Redesigning a minibinder for carboxy-S-adenosyl-L-methionine synthase, one mutant at a time

The target is carboxy-S-adenosyl-L-methionine synthase from Vibrio, and the binder is a 76-residue minibinder.

Target sequence: MLTTKDKLFTRDDVTSFTFDEQVSACFDDMIFRSIPSYQTVQEFIIKQIGRQPHFPARIYDIGCSTGSLLEALISYLPAEKISQTHLVGVDASQPMIDRAQAKLIGTHAQLVCSPANDIEYEPSDIIILNYVLQFLPRIQRDALMATLYRSLKPGGLLFLSEKVSCSAHTTELYYDFKRDNGYSEKEISNKRQALKNVLVEDSLATHQDRLTTLGFDDVTVWLTHFNFISIIARKPL
Starting binder sequence: SSDLSEESQEKVEEFVEITLRAFENGGSLRDLLDELQENLTFEEQQELKRRLLERDGDSEEVQVIVYLIMFQQIFF

Predicted complex (target, then binder):
């Protein structure tokens, strides 16, 4: 009879990848299988930044992970303008920052390994906060957003993407998406139990109320895909 | 937490050893994560992360696997 140990080592002995090479592939696979429209969100952010009447002097990518969005900003925005922008990636995971550093070698991007709440933010034109708030206890979410609002320059933009609380029917549609992407019924069952024990997702209304109460204008939900939402908001002049 | 049954605690310890050995032997990270998700409850996964960090929390490999487990737990 094969044990779990036998299954892992029998199936895995042909891999030639180093651990480092596998981490990036595994992370990208998890994103693809779990976050609908992830690339669409990146493309929107790039386009909106390129359409600003004044090209940003400073951009924060909070929760930059392996640096994919920072790389895309450098690749797709006008080189003569983006080369003069202070691009700052922040992530609390040193292994993710190490991979972002390797990916962005030779660029002007600055990478910072720190919890988002521990940064002394410089005044900025753009803040990107994609899939970060759910990692934080609720009280820290309010504190972080207040800090980010204060650090934005007048007229600055926030891009916010999050998983939100939703109806049972929407949850069913999202689980169908996961099944289509290769998650087993047992994996989905284990995740349903985890939802009872993980920090509760904020509702869309909670996210909207947080932003409007701080003083953001034009709080716009531009994407909803199952229980995932994306918002753009502006700090007034 | 320490509220797990003796059977669960033994299963978690088995997976600690499997995880650490996979790092030494160049095993598939994806297959390891799939096996963890398939065989451990949420509570067992919490205990696995705690024991891995206790054993070798300065290891890059341990920090990565703990991060990836947490990512999966949050985004489901």
């Amino acid at each position: 009879m094969l044990t779990t140990k036998d299954k892992l080592f029998t199936r895995d002995d042909v891999t030639s990848f180093t651990f480092d090479e596998q981490v990036s592939a595994c992370f990208d696979d998890m994103i693809f299988r779990s976050i609908p429209s992830y690339q669409t969100v990146q493309e929107f952010i790039i386009k909106q930044i390129g359409r600003q009447p004044h090209f940003p002097a400073r951009i924060y990518d909070i929760g930059c992970s392996t640096g994919s969005l920072l790389e895309a900003l450098i690749s797709y925005l006008p080189a003569e303008k983006i080369s003069q922008t202070h691009l700052v990636g922040v992530d609390a995971s040193q292994p993710m920052i190490d991979r972002a550093q390797a990916k962005l070698i030779g660029t002007h991007a600055q990478l910072v390994c720190s919890p988002a709440n521990d940064i002394e933010y410089e005044p900025s034109d753009i803040i990107i906060l994609n899939y970060v708030l759910q990692f934080l206890p609720r009280i820290q979410r309010d504190a972080l957003m207040a800090t980010l609002y204060r650090s934005l320059k007048p007229g600055g933009l926030l891009f916010l993407s999050e998983k939100v609380s939703c109806s049972a029917h929407t949850t069913e549609l999202y689980y169908d998406f996961k099944r289509d992407n290769g998650y087993s019924e047992k994996e989905i069952s284990n995740k349903r139990q985890a939802l009872k024990n993980v920090l509760v997702e904020d509702s869309l209304a909670t996210h909207q109320d947080r932003l409007t109460t701080l003083g953001f204008d034009d709080v716009t939900v531009w994407l909803t895909h199952f229980n995932f939402i994306s918002i753009i908001a502006r700090k007034p002049l | 937490s320490s509220d797990l049954s003796e059977e669960s605690q033994e299963k978690v310890e088995e997976f600690v050893e499997i995880t650490l050995r996979a790092f030494e032997n160049g095993g598939s990270l994806r297959d390891l994560l799939d096996e963890l998700q398939e065989n451990l409850t949420f509570e067992e996964q919490q205990e696995l992360k705690r024991r891995l960090l206790e054993r070798d929390g300065d290891s890059e490999e341990v920090q990565v696997i703990v991060y990836l487990i947490m990512f999966q737990q949050i985004f489901f």

Nobody has measured binding for any of these designs; the structures and the verdicts on binding alike are computed predictions.

The first mutant was R30F/E38A/Y67F, made on the starting design, which served as the first baseline. Arg30 and Glu38 sit on the binder's second helix, Tyr67 on its fourth. Arg30 formed a salt bridge with target Asp29 but lay near the like-charged Arg33. Glu38 hydrogen-bonded to Ser184, and Tyr67 packed against Phe27, Ser93 and Met96. The binding outlook for R30F/E38A/Y67F was likely neutral, so the baseline stayed. Phe30 exchanged the salt bridge for packing on Ala25, Cys26 and Asp29, while Phe67 kept all of tyrosine's contacts without its hydroxyl. Hydrophobic contact probably made up for the lost charge pairing.

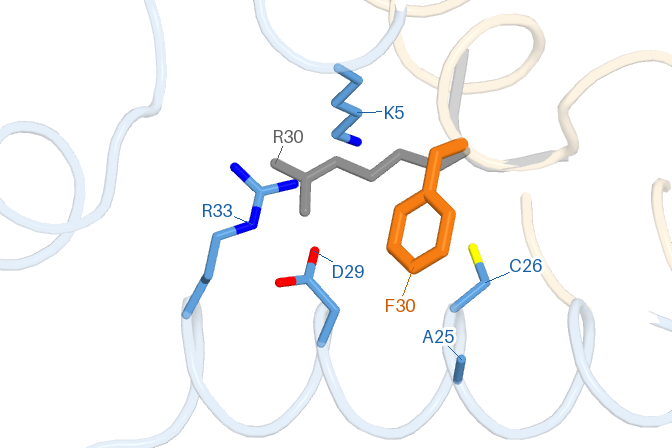
Close-up of R30F, with the old side chain in gray, the new one in orange and target residues, including Cys26, Asp29 and Arg33, in blue. Each close-up shows one of several predicted models, with close polar atoms joined by dashes; the discussion ignores those that don't recur across predictions.

The second mutant, L29R/Y67L, returned to the same baseline. Leu29, on helix 2, packed on target Phe19, Gln22, Val23 and Cys26, and its backbone hydrogen-bonded to Gln22. Tyr67 had the contacts described above. With L29R/Y67L in place, the target was predicted to be held far more weakly, and the baseline stood. The model gave no reliable placement for either new side chain, so there are no new contacts to read. A likely reason is that arginine put a charge where a greasy side chain had been packing, though the smaller Leu67 may have contributed.

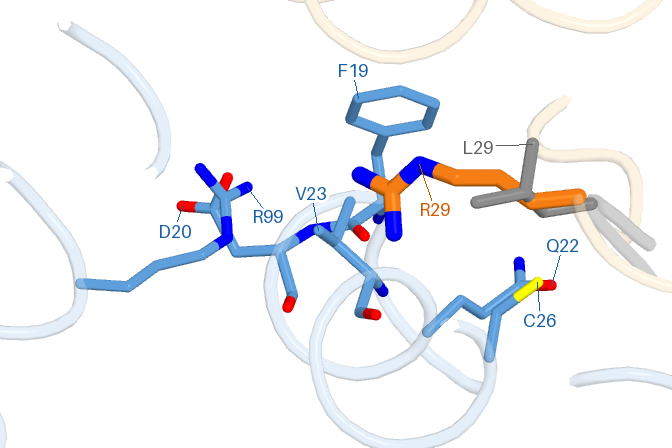
Close-up of L29R, laid onto the earlier design's pose, near target residues Phe19, Gln22, Val23 and Cys26.

Next came F15Y/R30M/E38R. Phe15, on helix 1, packed on target Thr4; Arg30 and Glu38 were again the salt-bridging and hydrogen-bonding residues of helix 2. Predicted binding of the F15Y/R30M/E38R mutant stayed level, and nothing was carried forward. Tyr15 made no lasting contact, Met30 packed on Cys26, and Arg38 only brushed Lys186 and Asn190. The old contacts at these places were probably worth little overall, since losing them cost so little.

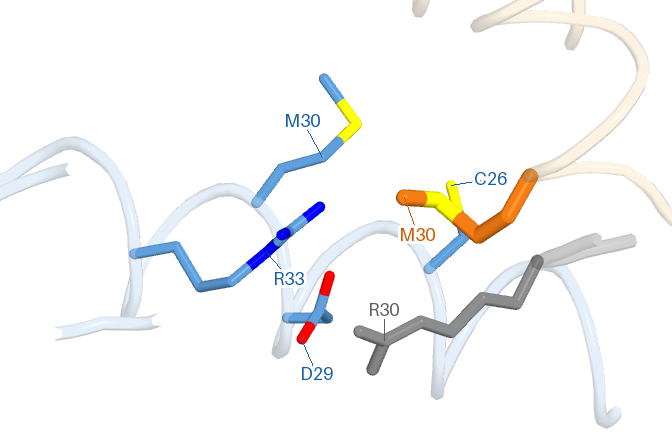
Close-up of R30M, with target residues Cys26, Asp29, Met30 and Arg33.

R21E/E35Y/Q73L changed three helices. Arg21 on helix 1 packed on target Phe9 but sat near Lys5, another positive charge. Glu35 on helix 2 packed on Thr4 and Leu8, and Gln73 on helix 4 hardly met Lys191. With these substitutions, the binder was predicted to bind the target better, so all three were kept and this mutant became the baseline. Glu21 still packed on Phe9, Tyr35 added Lys5 to its contacts, and Leu73 packed on Lys191. Elsewhere, binder Glu14 gained a salt bridge with Lys5. Removing a positive charge near Lys5 and adding an aromatic ring plausibly helped, but the three substitutions were not tested apart.

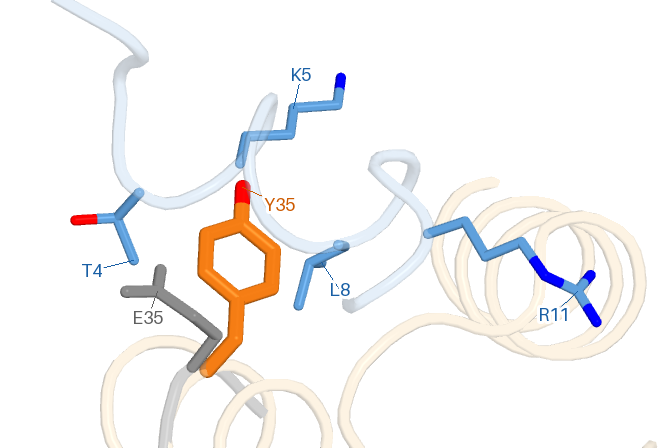
Close-up of E35Y, with target residues Thr4, Lys5, Leu8 and Arg11.

L68F/Q72E was built on that new baseline. Both residues lie on helix 4: Leu68 packed on target Phe27 and Met30, and Gln72 packed on Met30. The effect of L68F/Q72E on binding, judged against the baseline, was a predicted improvement. Both substitutions were carried forward. Phe68 now packed on Val23, Cys26 and Met96 as well as its old partners. Glu72 kept Met30, packed on Tyr183 and hydrogen-bonded to it, while its backbone hydrogen-bonded to Lys191. The larger aromatic side chain probably covered more of this hydrophobic patch, although Glu72 may share the credit.

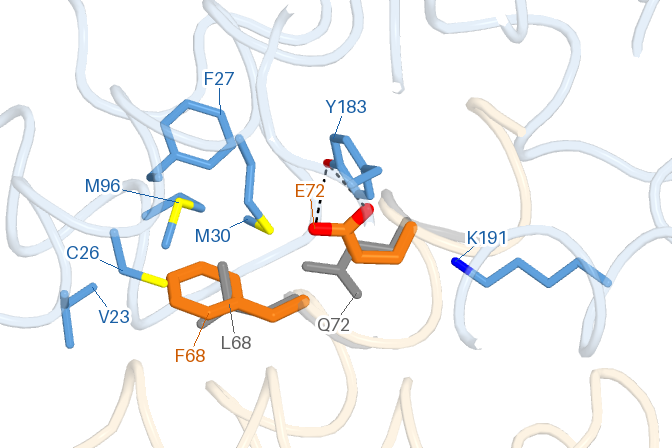
Close-up of L68F and Q72E, with target residues Val23, Cys26, Phe27, Met30, Met96, Tyr183 and Lys191.

A22S/Q37M followed. Ala22 on helix 1 packed on target Leu8. Gln37 on helix 2 hydrogen-bonded through its side chain to Glu187 and Lys191, and through its backbone to Asn190. The binding outlook was likely neutral, and the baseline was unchanged. Ser22 gained a hydrogen bond to the backbone of Leu8 and packed on Phe9 too. Met37 lost both side-chain hydrogen bonds but still packed on Glu187 and kept the backbone bond to Asn190. That retained contact may explain why the loss of polarity mattered little.

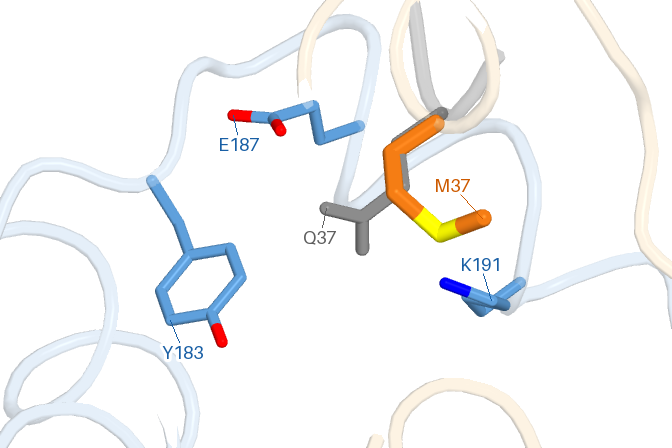
Close-up of Q37M, with target residues Tyr183, Glu187 and Lys191.

In I18D/E60Q, Ile18 on helix 1 packed on target Lys5 and Phe9. Glu60 on helix 4 packed on Phe19 and formed a salt bridge with Arg99, but had the like charges of Asp20 and Asp98 nearby. Given I18D/E60Q, the target was expected to be held about equally tightly, so neither was adopted. Asp18 replaced packing with a salt bridge to Lys5, and Gln60 kept only Phe19. At position 60, losing an attraction and two repulsions together may roughly cancel.

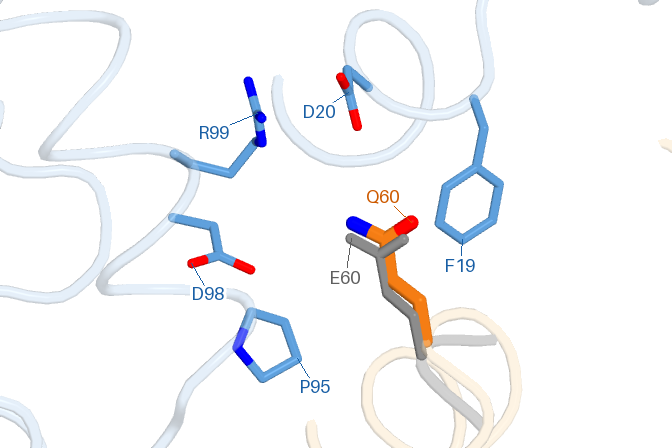
Close-up of E60Q, with target residues Phe19, Asp20, Pro95, Asp98 and Arg99.

Q37M/F76N paired the earlier methionine with a substitution in the loop at the binder's C-terminal end. Phe76 packed on target Tyr175, Ile188, Lys191 and Arg192, and its backbone hydrogen-bonded to Lys163. Predicted binding stayed level once more, and the baseline held. Asn76 packed only on Lys191, but it kept the backbone bond and added a side-chain hydrogen bond to Lys163. That polar contact may have offset some of the lost aromatic packing.

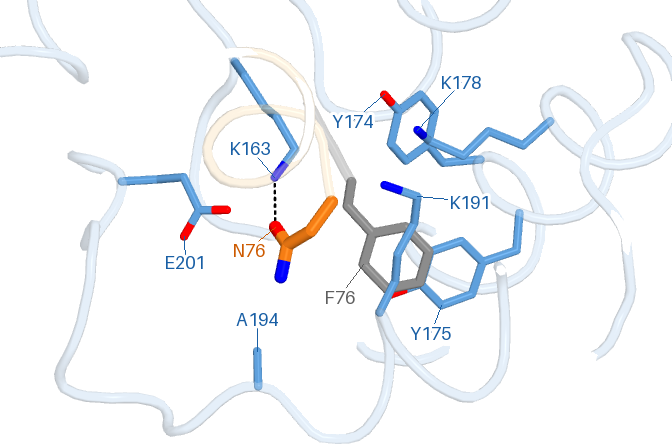
Close-up of F76N, with target residues Lys163, Tyr175, Lys178 and Lys191.

R30Q/Q37M/I74A came next. In this baseline, Arg30 hydrogen-bonded to the backbone of target Cys26 as well as pairing with Asp29. Ile74, on helix 4, packed on Gln134, Phe135 and Leu199, with a backbone hydrogen bond to Lys163. The mutant was predicted to bind about equally well, and the baseline was kept. Gln30 only grazed its neighbors, and Met37 behaved as before. Ala74 still packed on Phe135, and its backbone bonded to both Gln134 and Lys163. The small side chain was probably tolerated because much of this contact runs through the backbone.

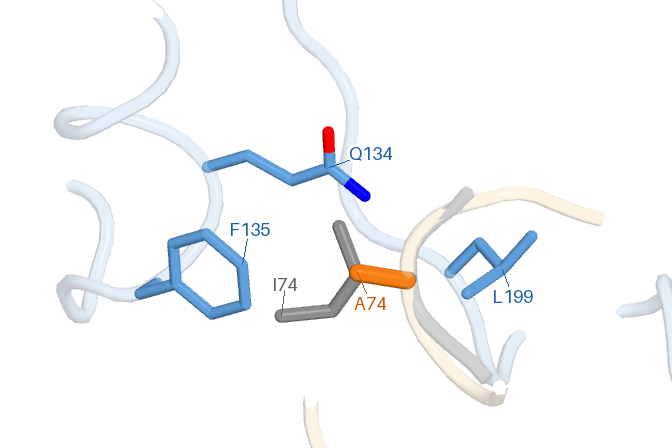
Close-up of I74A, with target residues Gln134, Phe135 and Leu199.

R30Y/L40F/V64A touched helix 2, the loop after it and helix 4. Besides Arg30, it replaced Leu40, whose backbone hydrogen-bonded to target Asn190, and Val64, which packed on Phe19, Val23 and Pro95. Judged against the baseline, the effect on binding was a large predicted reduction, and all three were dropped. Tyr30 packed on Cys26, Phe40 barely met Asn190, and Ala64 lost Val23. Because Arg30 had already given way to phenylalanine, methionine and glutamine at little cost, suspicion leans toward the other two. Still, the lost contacts look too modest to explain so large a drop.

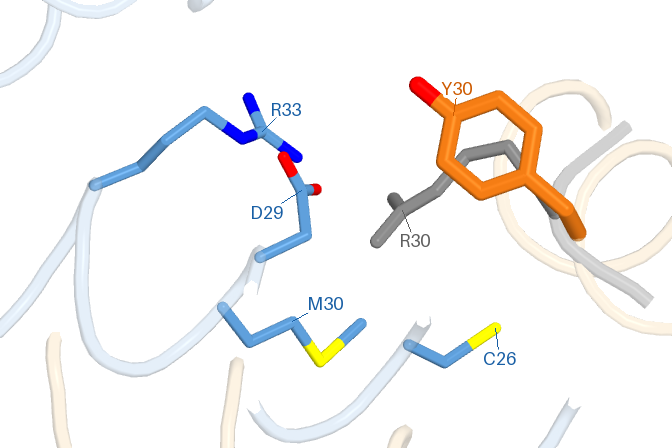
Close-up of R30Y, with target residues Cys26, Asp29, Met30 and Arg33.

L29Y/L33F enlarged two leucines on helix 2. Leu29 packed on target Gln22 and Val23 and held its backbone bond to Gln22; Leu33 packed on Met30. The binding outlook was likely negative, and the baseline remained. Tyr29 kept those contacts and added Phe19, while Phe33 still packed on Met30. The local contacts therefore don't explain the decline. Farther off, binder Gln37 lost its hydrogen bond to Glu187 and Glu43 its contacts with Leu195, so the bulkier side chains may have shifted the fit.

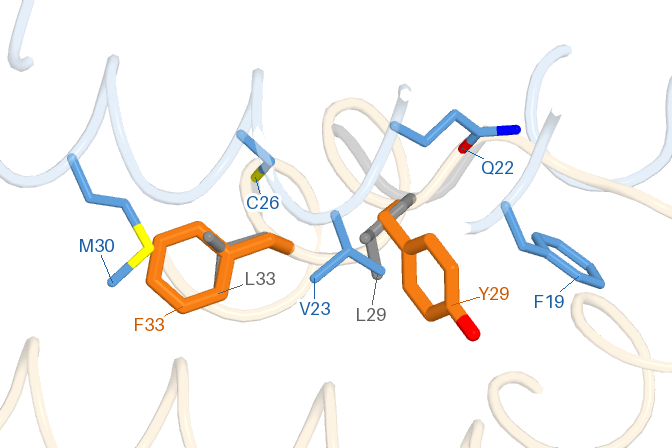
Close-up of L29Y and L33F, with target residues Phe19, Gln22, Val23, Cys26 and Met30.

Q46E/M70E/F76S spread across helix 3, helix 4 and the final loop. Gln46 only grazed target Val198 and Leu199, Met70 packed on Phe135, and Phe76 had its aromatic packing and backbone bond. With these changes, the target was predicted to be held about equally tightly, so none was carried on. Glu46 made no lasting contact, and Glu70 still packed on Phe135. Ser76 kept Lys191 and the backbone bond to Lys163. As with Asn76, that surviving backbone bond may soften the loss of the ring.

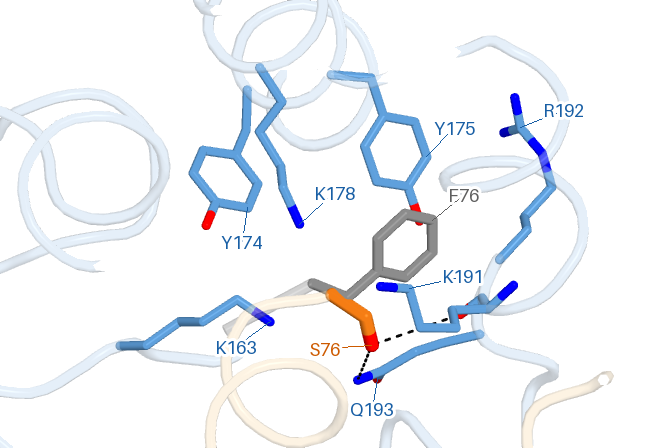
Close-up of F76S, with target residues Lys163, Tyr175, Lys178, Lys191 and Arg192.

R30M/E60Q combined two substitutions already seen in other company. Arg30 had its salt bridge with target Asp29 and its bond to the backbone of Cys26; Glu60 had its salt bridge with Arg99 and its two acidic neighbors. Binding was predicted to stay level, leaving the baseline in place. Met30 packed on Cys26 and Asp29, and Gln60 on Phe19. Both charges were probably worth little on balance, each having attraction and repulsion close by.

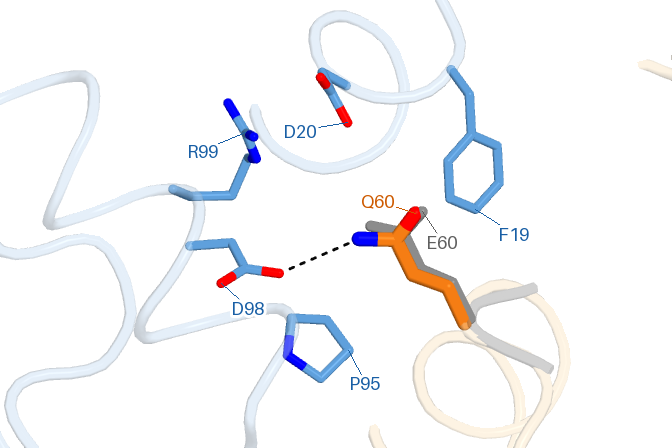
Close-up of E60Q from the R30M/E60Q mutant, with target residues Phe19, Asp20, Asp98 and Arg99.

N25R/F42Y/F76S was next. Asn25 on helix 1 packed on target Phe9. Phe42 on helix 3 packed on Ala194, Val198 and Leu199 and shared a backbone-to-backbone hydrogen bond with Asn190. Phe76 was as before. The mutant was expected to bind equally well, and the baseline stayed. Arg25 still packed on Phe9. Tyr42 lost its packing but kept the backbone bond, and Ser76 again held Lys163 and Lys191. The retained backbone bonds may account for the tolerance.

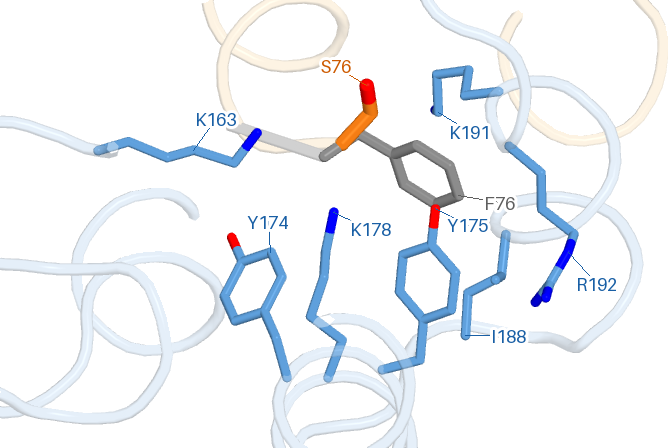
Close-up of F76S from the N25R/F42Y/F76S mutant, with target residues Lys163, Tyr175, Ile188, Lys191 and Arg192.

E43D/I74A shortened two side chains. Glu43 on helix 3 packed on target Leu195 and hydrogen-bonded to its backbone; Ile74 packed on Gln134, Phe135 and Leu199. The effect on binding, against the baseline, was predicted to be neutral, so neither was adopted. Asp43 kept the packing but lost the hydrogen bond, perhaps because its side chain is shorter. Ala74 again packed on Phe135 and made backbone bonds to Gln134 and Lys163.

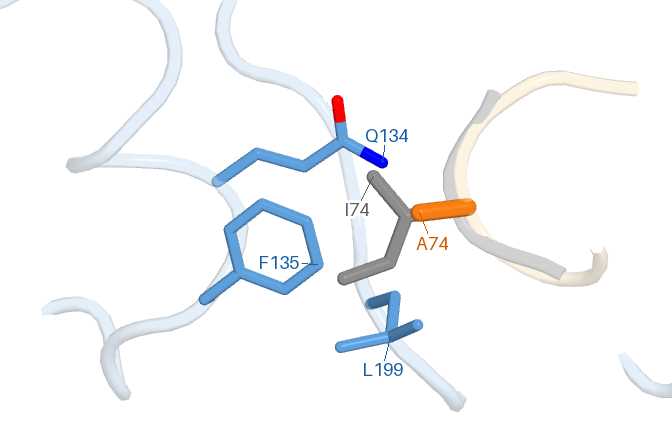
Close-up of I74A from the E43D/I74A mutant, with target residues Gln134, Phe135 and Leu199.

S28L/F75V/F76M altered the loop between helices 1 and 2 and the C-terminal loop. Ser28 hardly met target Gln22. Phe75 packed on Ile35, Tyr131, Phe135, Lys163 and Phe228, with backbone bonds to Tyr174 and Lys178; Phe76 was unchanged from earlier. The outlook for binding was likely negative, and the baseline stood. Leu28 remained marginal, and Met76 kept Lys191 and the backbone bond. Val75 kept its backbone bonds but packed only on Ser34 and Ile35. Since position 76 had accepted other replacements, the loss of the ring at 75 is the likelier cause, though it was never tested alone.

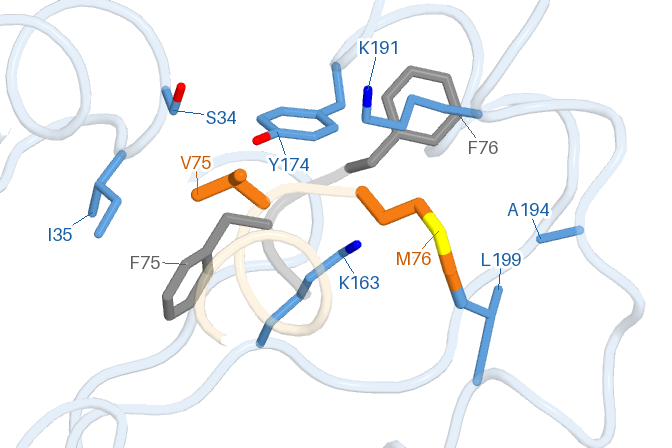
Close-up of F75V and F76M, with target residues Ser34, Ile35, Lys163, Tyr174, Lys191, Ala194 and Leu199.

That was the last mutant. The best design overall carries R21E, E35Y, L68F, Q72E and Q73L, and is predicted to bind far better than the starting design.

Final binder sequence: SSDLSEESQEKVEEFVEITLEAFENGGSLRDLLDYLQENLTFEEQQELKRRLLERDGDSEEVQVIVYFIMFELIFF

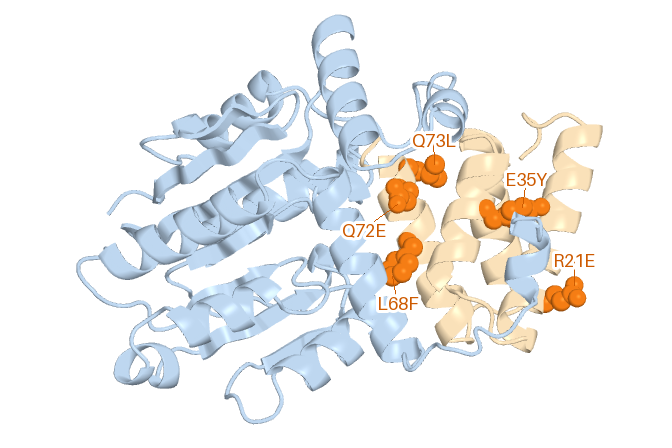
The whole final complex, with the target in pale blue, the binder in pale orange and the side chains that differ from the start as orange spheres.

The predictions favor a binder that meets this target with a hydrophobic core. Helix 4 should offer an aromatic residue at 68, toward target Val23, Cys26, Phe27, Met30 and Met96, with an aromatic at 67 beside it; phenylalanine served there about as well as tyrosine. Position 29 seems to want leucine: arginine and tyrosine both appeared in weaker mutants, each with a partner. Keeping valine at 64 and phenylalanine at 75 is prudent, though neither was tested alone.

Near Lys5, acidic or aromatic side chains look better than another positive charge, as Glu21 and Tyr35 suggest together. Glu72, facing Tyr183, arrived in a winning pair and is worth keeping on the same terms. Positions 30, 37, 60, 74 and 76 look more forgiving, with several replacements predicted neutral, so they suit changes made for other reasons. What to avoid is a charge in the greasy patch around Phe19 and Val23, extra bulk on helix 2 at 29 and 33, and trimming the aromatic ring at 75.